# Mutating a minibinder against an Arsenophonus apicola macro domain

The target is a macro domain-containing protein from Arsenophonus apicola.

Target sequence: MHKRIMMKKGDIIHLPVDAIVNAARASLRPGGGVSGAIHRAAGPKLKKLCQQQRHQQGSCQTGRAVITDAGNLPSRKVIHAVGPVWWWGWRATLKQSQLACAYQNSLLLAVEHGLQTIAFPAISTGHYHFPRVLAARIAITTVRDFLKSNHVISQVIFVCFKEKDAAIYRAALDFYLIGENDL

Starting minibinder sequence: MTVREFLEELAADFPQYTLDGLLENAKRDEDGAVHVDALSADGRSRVYVKFAPDEDGDVYPAEFTEEPL

Every structure and every judgment about binding here comes from computational prediction, not from measurement.

## 1. E9D

Binder E9, in helix 1, rests against target V85, and E9D shortens it by one methylene. The mutation is predicted to be beneficial, so this design becomes the current lead.

D9 keeps the V85 contact and adds a hydrogen bond to target W87. Meanwhile binder D13 gives up its own hydrogen bond to W87, and binder E5 stops packing against target R25. The shorter, less flexible aspartate may be better placed to engage the tryptophan.

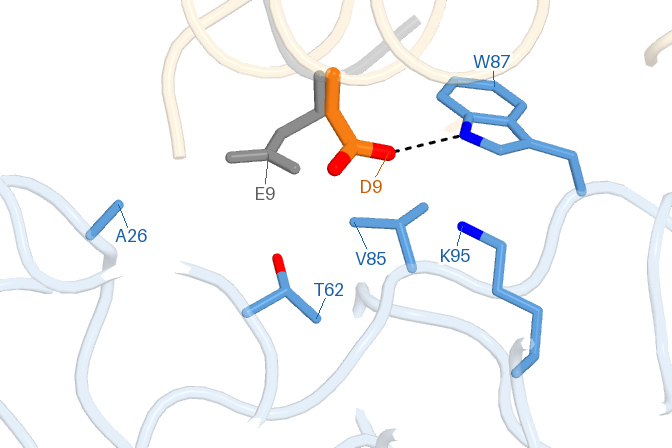
E9D near target V85, W87 and K95, with the old side chain in gray, the new one in orange and target residues in blue. Throughout, dashed lines are the polar contacts of just the one model drawn; the discussion ignores those that don't recur across predictions.

## 2. E5N/A12W/F14L/D58L

In helix 1 of the binder, E5 forms a salt bridge with target R25 and A12 grazes target R91. The loop residue F14 lies against target W87 and W90, while D58, in strand 4, only brushes target G32 and H127. This design ranks far lower than the current lead.

No reliable binding mode emerges. Losing both a salt bridge and an aromatic ring could be costly, but the mutations arrive together and none can be singled out.

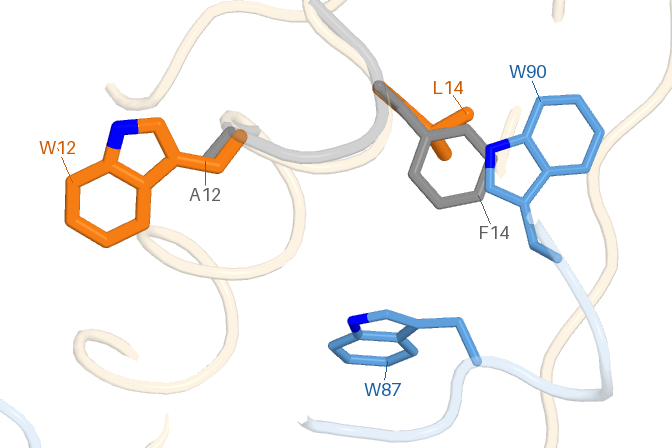
F14L and A12W laid onto the earlier design's pose, with target W87 and W90.

## 3. F64L

Binder F64, in strand 4, sits against target W87 and W88. Replacing it with leucine is predicted to destabilize the complex severely.

The binder can no longer be placed with confidence. Leucine is still hydrophobic, so the tryptophans probably need the reach and broad, flat face of the phenyl ring.

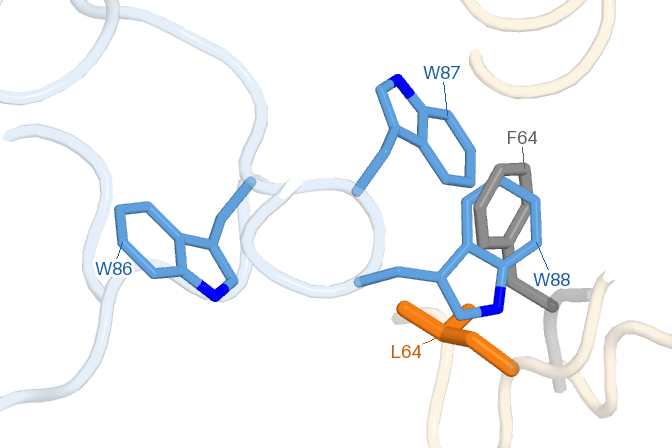
F64L beside target W86, W87 and W88.

## 4. Y60F

Y60F removes the hydroxyl from a strand 4 tyrosine of the binder that leans on target H127. The change is predicted to be neutral, and the current lead keeps Y60.

F60 meets H127 too, and binder E5 picks up a hydrogen bond to target S27. The ring seems to do the work at position 60, with little help from the hydroxyl.

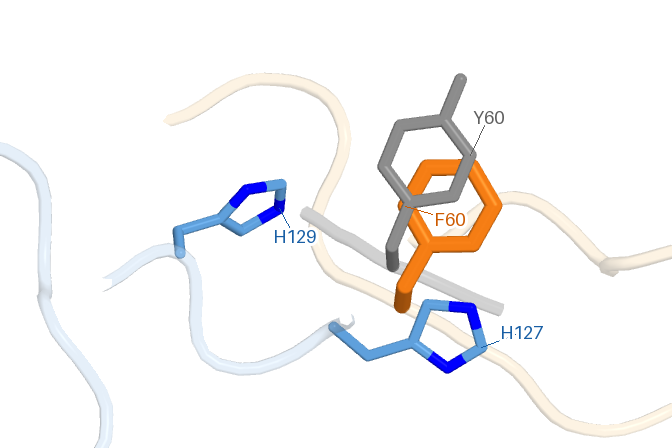
Y60F with target H127 and H129.

## 5. P61E

Binder P61, also in strand 4, nestles against target W87, W88 and H129, and its backbone hydrogen-bonds to H129. With glutamate here, the design is expected to be a much weaker binder.

Its position on the target becomes uncertain. Proline offers aromatic rings a compact nonpolar surface and restrains the backbone. Glutamate likely sacrifices both advantages while bringing a charge among the tryptophans.

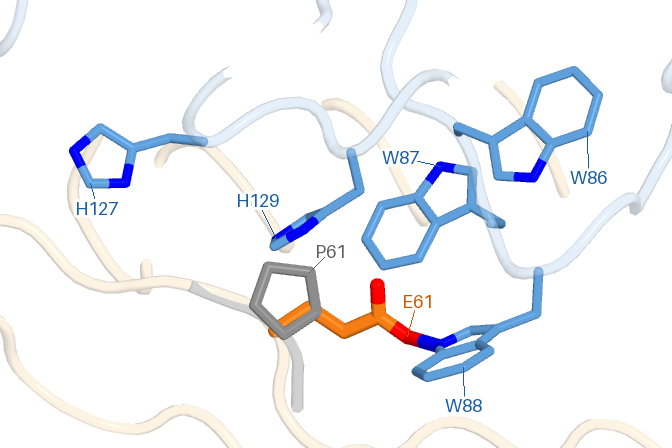
P61E among target W87, W88, H127 and H129.

## 6. D58L

Now D58L is made alone, at the binder aspartate that skims target G32 and H127. It is predicted to be deleterious and is not kept.

L58 reaches target G31, binder M1 gains contact with target R25, and binder E5 hydrogen-bonds to target S27. These additions do not explain the decline. Aspartate may favor the binder's local conformation, or simply suit an exposed position better.

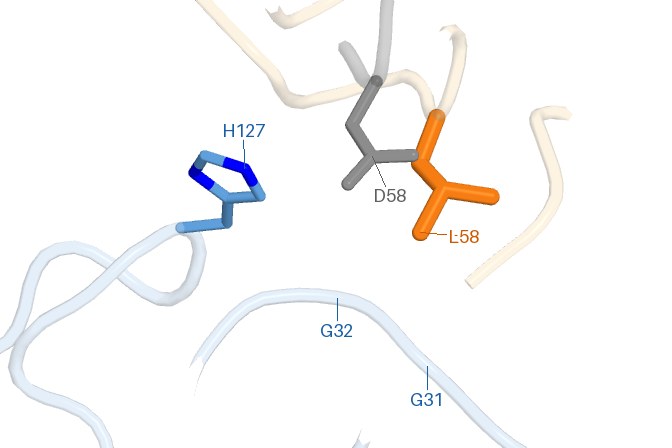
D58L near target G31, G32 and H127.

## 7. L10F

Binder L10, in helix 1, lies against target W87, and L10F puts a larger, aromatic side chain there. The design ranks far below the current lead.

The prediction yields no trustworthy complex to inspect. The ring may be hard to accommodate among these particular neighbors, although the contacts cannot confirm that.

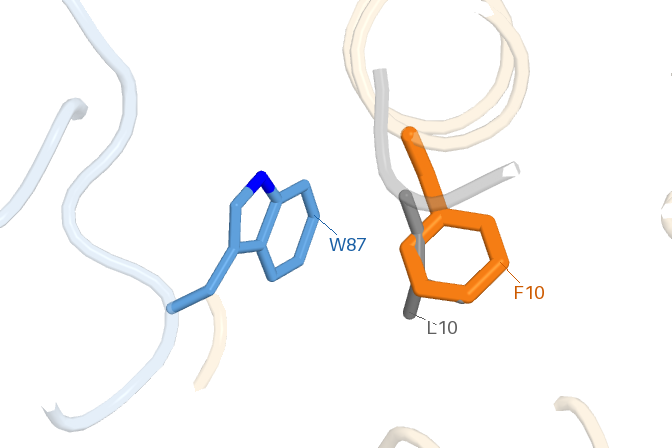
L10F next to target W87.

## 8. F14Y

F14Y adds a hydroxyl to the binder loop residue that contacts target W87 and W90. A weaker binder is expected, so F14 stays.

Y14 retains both contacts and hydrogen-bonds to W90, while binder M1 gains contact with target R25. Nothing in these contacts accounts for the result. Possibly the new bond does not repay the cost of stripping water from the hydroxyl.

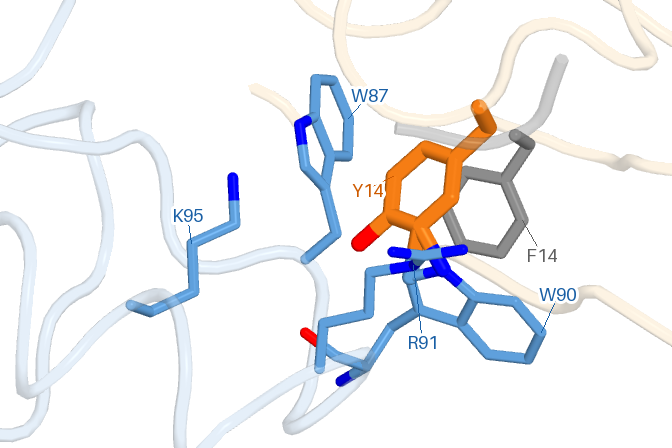
F14Y with target W87, W90, R91 and K95.

## 9. F6L

From helix 1, binder F6 spans target V85, W87, H127 and Y128. F6L is predicted to destabilize the complex, and the current lead is unchanged.

L6 makes only glancing contact with V85 and W87 and loses H127 and Y128. Elsewhere, binder E5 hydrogen-bonds to target S27 and binder D13 meets target W90. Leucine appears too small to bridge the two target loops as phenylalanine does.

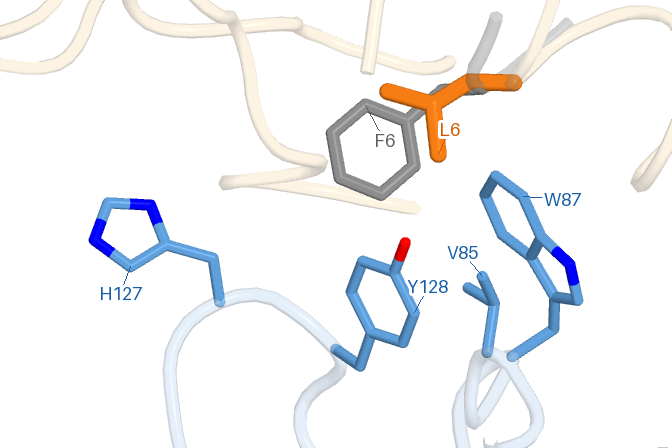
F6L amid target V85, W87, H127 and Y128.

## 10. E63D

Binder E63, in strand 4, has only a marginal contact with target W88. With aspartate in its place, the design ranks about level with the current lead, which retains E63.

D63 is just as peripheral to W88. The charge is conserved, and side-chain length probably matters little at this edge.

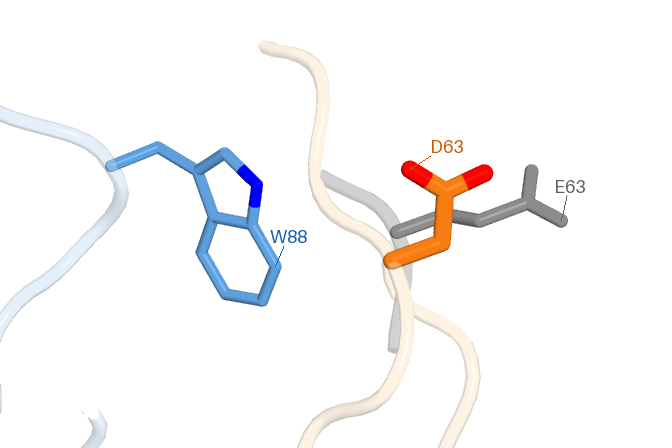
E63D beside target W88.

## 11. E5M/F6L/A12L/F14Q

These mutations alter binder helix 1 and the following loop. On the target, E5 pairs with R25, F6 covers V85, W87, H127 and Y128, A12 grazes R91, and F14 meets W87 and W90. The combination is predicted to be deleterious and is set aside.

The binder shifts position. M5 lies against target R25 and hydrogen-bonds to it through the backbone, L6 keeps only Y128, L12 reaches A26 and S27, and Q14 keeps only W90. Binder M1 moves from target Y128 to H127, binder E8 forms a salt bridge with R25, and binder D9 leaves V85 and W87 for R25. The helix thus trades much of its hold on W87 for the R25 region, apparently a poor exchange. F6L ranks lower by itself, but its share here is unknown.

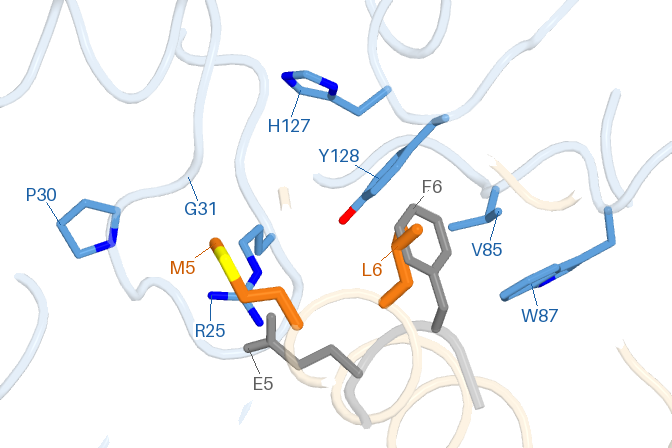
F6L and E5M with target R25, V85, W87, H127 and Y128.

## 12. M1L/F6L/L10Q/D13F

Binder M1, at the N terminus, touches target V85 and Y128. In helix 1, F6 spans target V85, W87, H127 and Y128, L10 rests on W87, and D13 contacts W87 while forming salt bridges with target R91 and K95. Mutating them together is predicted to be strongly deleterious.

No dependable pose is found. The design removes the F6 ring, puts a polar amide beside W87 and deletes the charge that pairs with R91 and K95. Any of these could contribute.

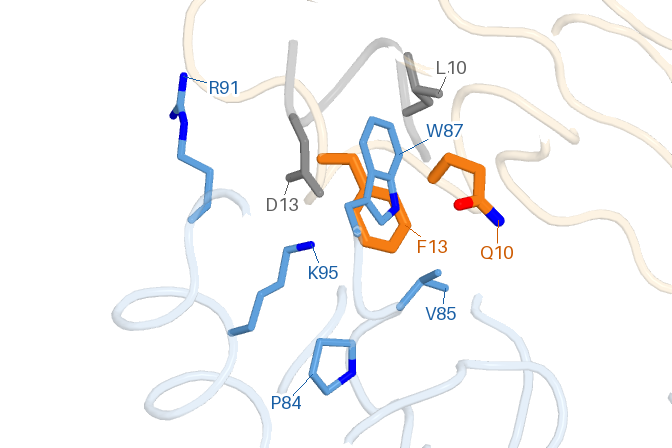
D13F and L10Q near target V85, W87, R91 and K95.

## 13. L10F/A12E/V59I/E66R

In binder helix 1, L10 contacts target W87 and A12 is at the fringe of target R91. In strand 4, V59 and E66 lightly touch target H127 and W90, respectively. This design is expected to be a stronger binder and takes over as the current lead.

F10 contacts both W87 and W90, and R66 lies against W90, while E12 and I59 make no persistent target contact. Binder M1 gains target R25, E5 hydrogen-bonds to target S27, and F14 gains target R91, although P61 no longer packs against target H129.

Fuller coverage of W90 is a plausible explanation, since both phenyl rings and arginine side chains can interact favorably with an indole. Yet L10F alone ranks far lower in design 7. Its effect evidently depends on the accompanying mutations, and no single one can take the credit.

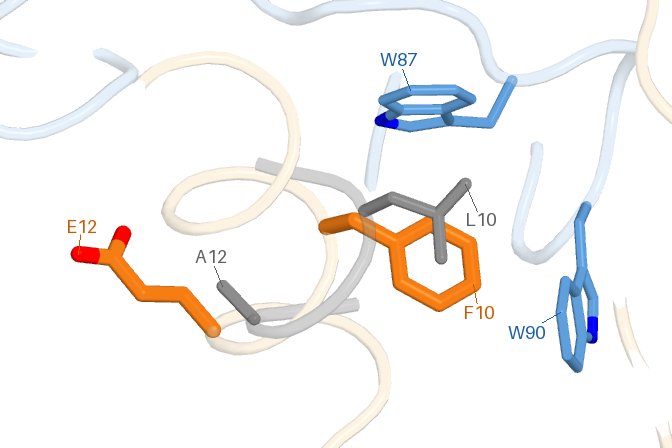
L10F and A12E with target W87 and W90.

## 14. G21Q

Binder G21 sits in helix 2 and has no lasting contact with the target. G21Q is predicted to stabilize the complex, and it joins the current lead.

Q21 also stays clear of the target, so contacts do not explain the gain. Glutamine favors helices more than glycine does and may steady the binder's fold.

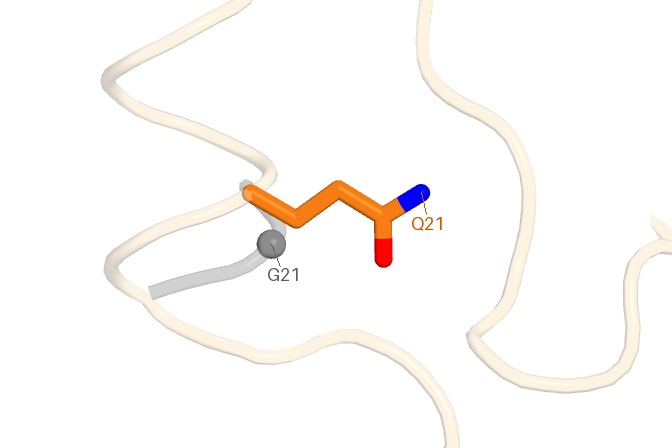
G21Q, with no target residue close enough to be drawn.

## 15. V47I

Binder V47, in strand 3, rests against target W90, and V47I lengthens it by one carbon. The mutation is predicted to be neutral and is not carried forward.

I47 maintains the W90 contact. Either branched hydrophobic side chain seems adequate here.

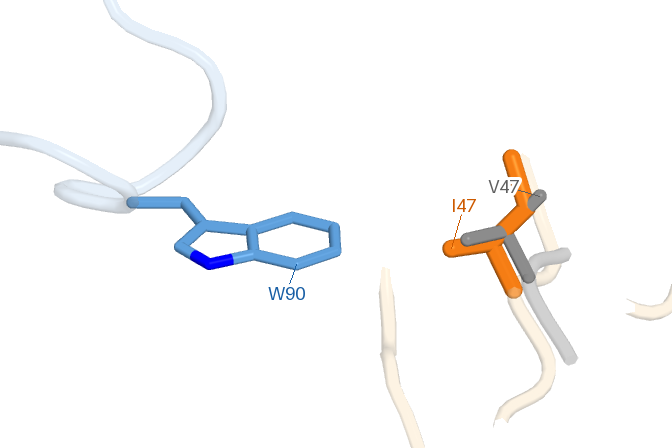
V47I against target W90.

## The final design and what the target favors

The best design overall is design 14, which carries E9D/L10F/A12E/G21Q/V59I/E66R. It ranks far higher than the starting design, and its interface is predicted with confidence.

Final sequence: MTVREFLEDFAEDFPQYTLDQLLENAKRDEDGAVHVDALSADGRSRVYVKFAPDEDGDIYPAEFTREPL

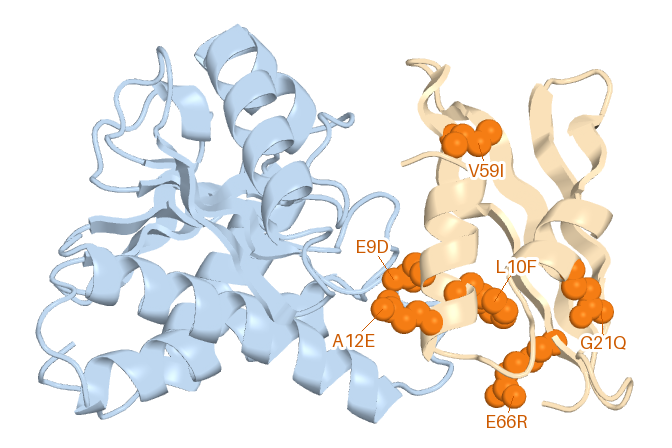
The final complex, with the target in pale blue, the binder in pale orange and the side chains that differ from the start as orange spheres.

The predictions favor covering the target's loop tryptophans, W87, W88 and W90, with rings. Binder F10, F14, F51, P61 and F64 gather around W87, while F6 links it to target V85 and Y128. Phenylalanine is preferred at binder positions 6, 14 and 64, and proline at 61. At position 10, phenylalanine is favored only as part of the set A12E/V59I/E66R accompanies. Target W90 also receives binder R66 and V47, the latter replaceable by isoleucine. Against target H127, binder position 60 accepts tyrosine or phenylalanine.

Acidic binder residues supply polar contacts around this core. Aspartate is favored over glutamate at position 9, where it hydrogen-bonds to target W87. E5 pairs with target R25, D13 with K95, and D54 hydrogen-bonds to H127, though none of these is tested alone. Either acid serves at position 63, and away from the interface glutamine is preferred to glycine at 21.

The predictions argue against shrinking F6 or F64 to leucine, putting glutamate at 61, adding a hydroxyl at 14, placing leucine at 58, or introducing F10 on its own. They also caution against drawing helix 1 toward target R25 at the expense of its contacts with W87.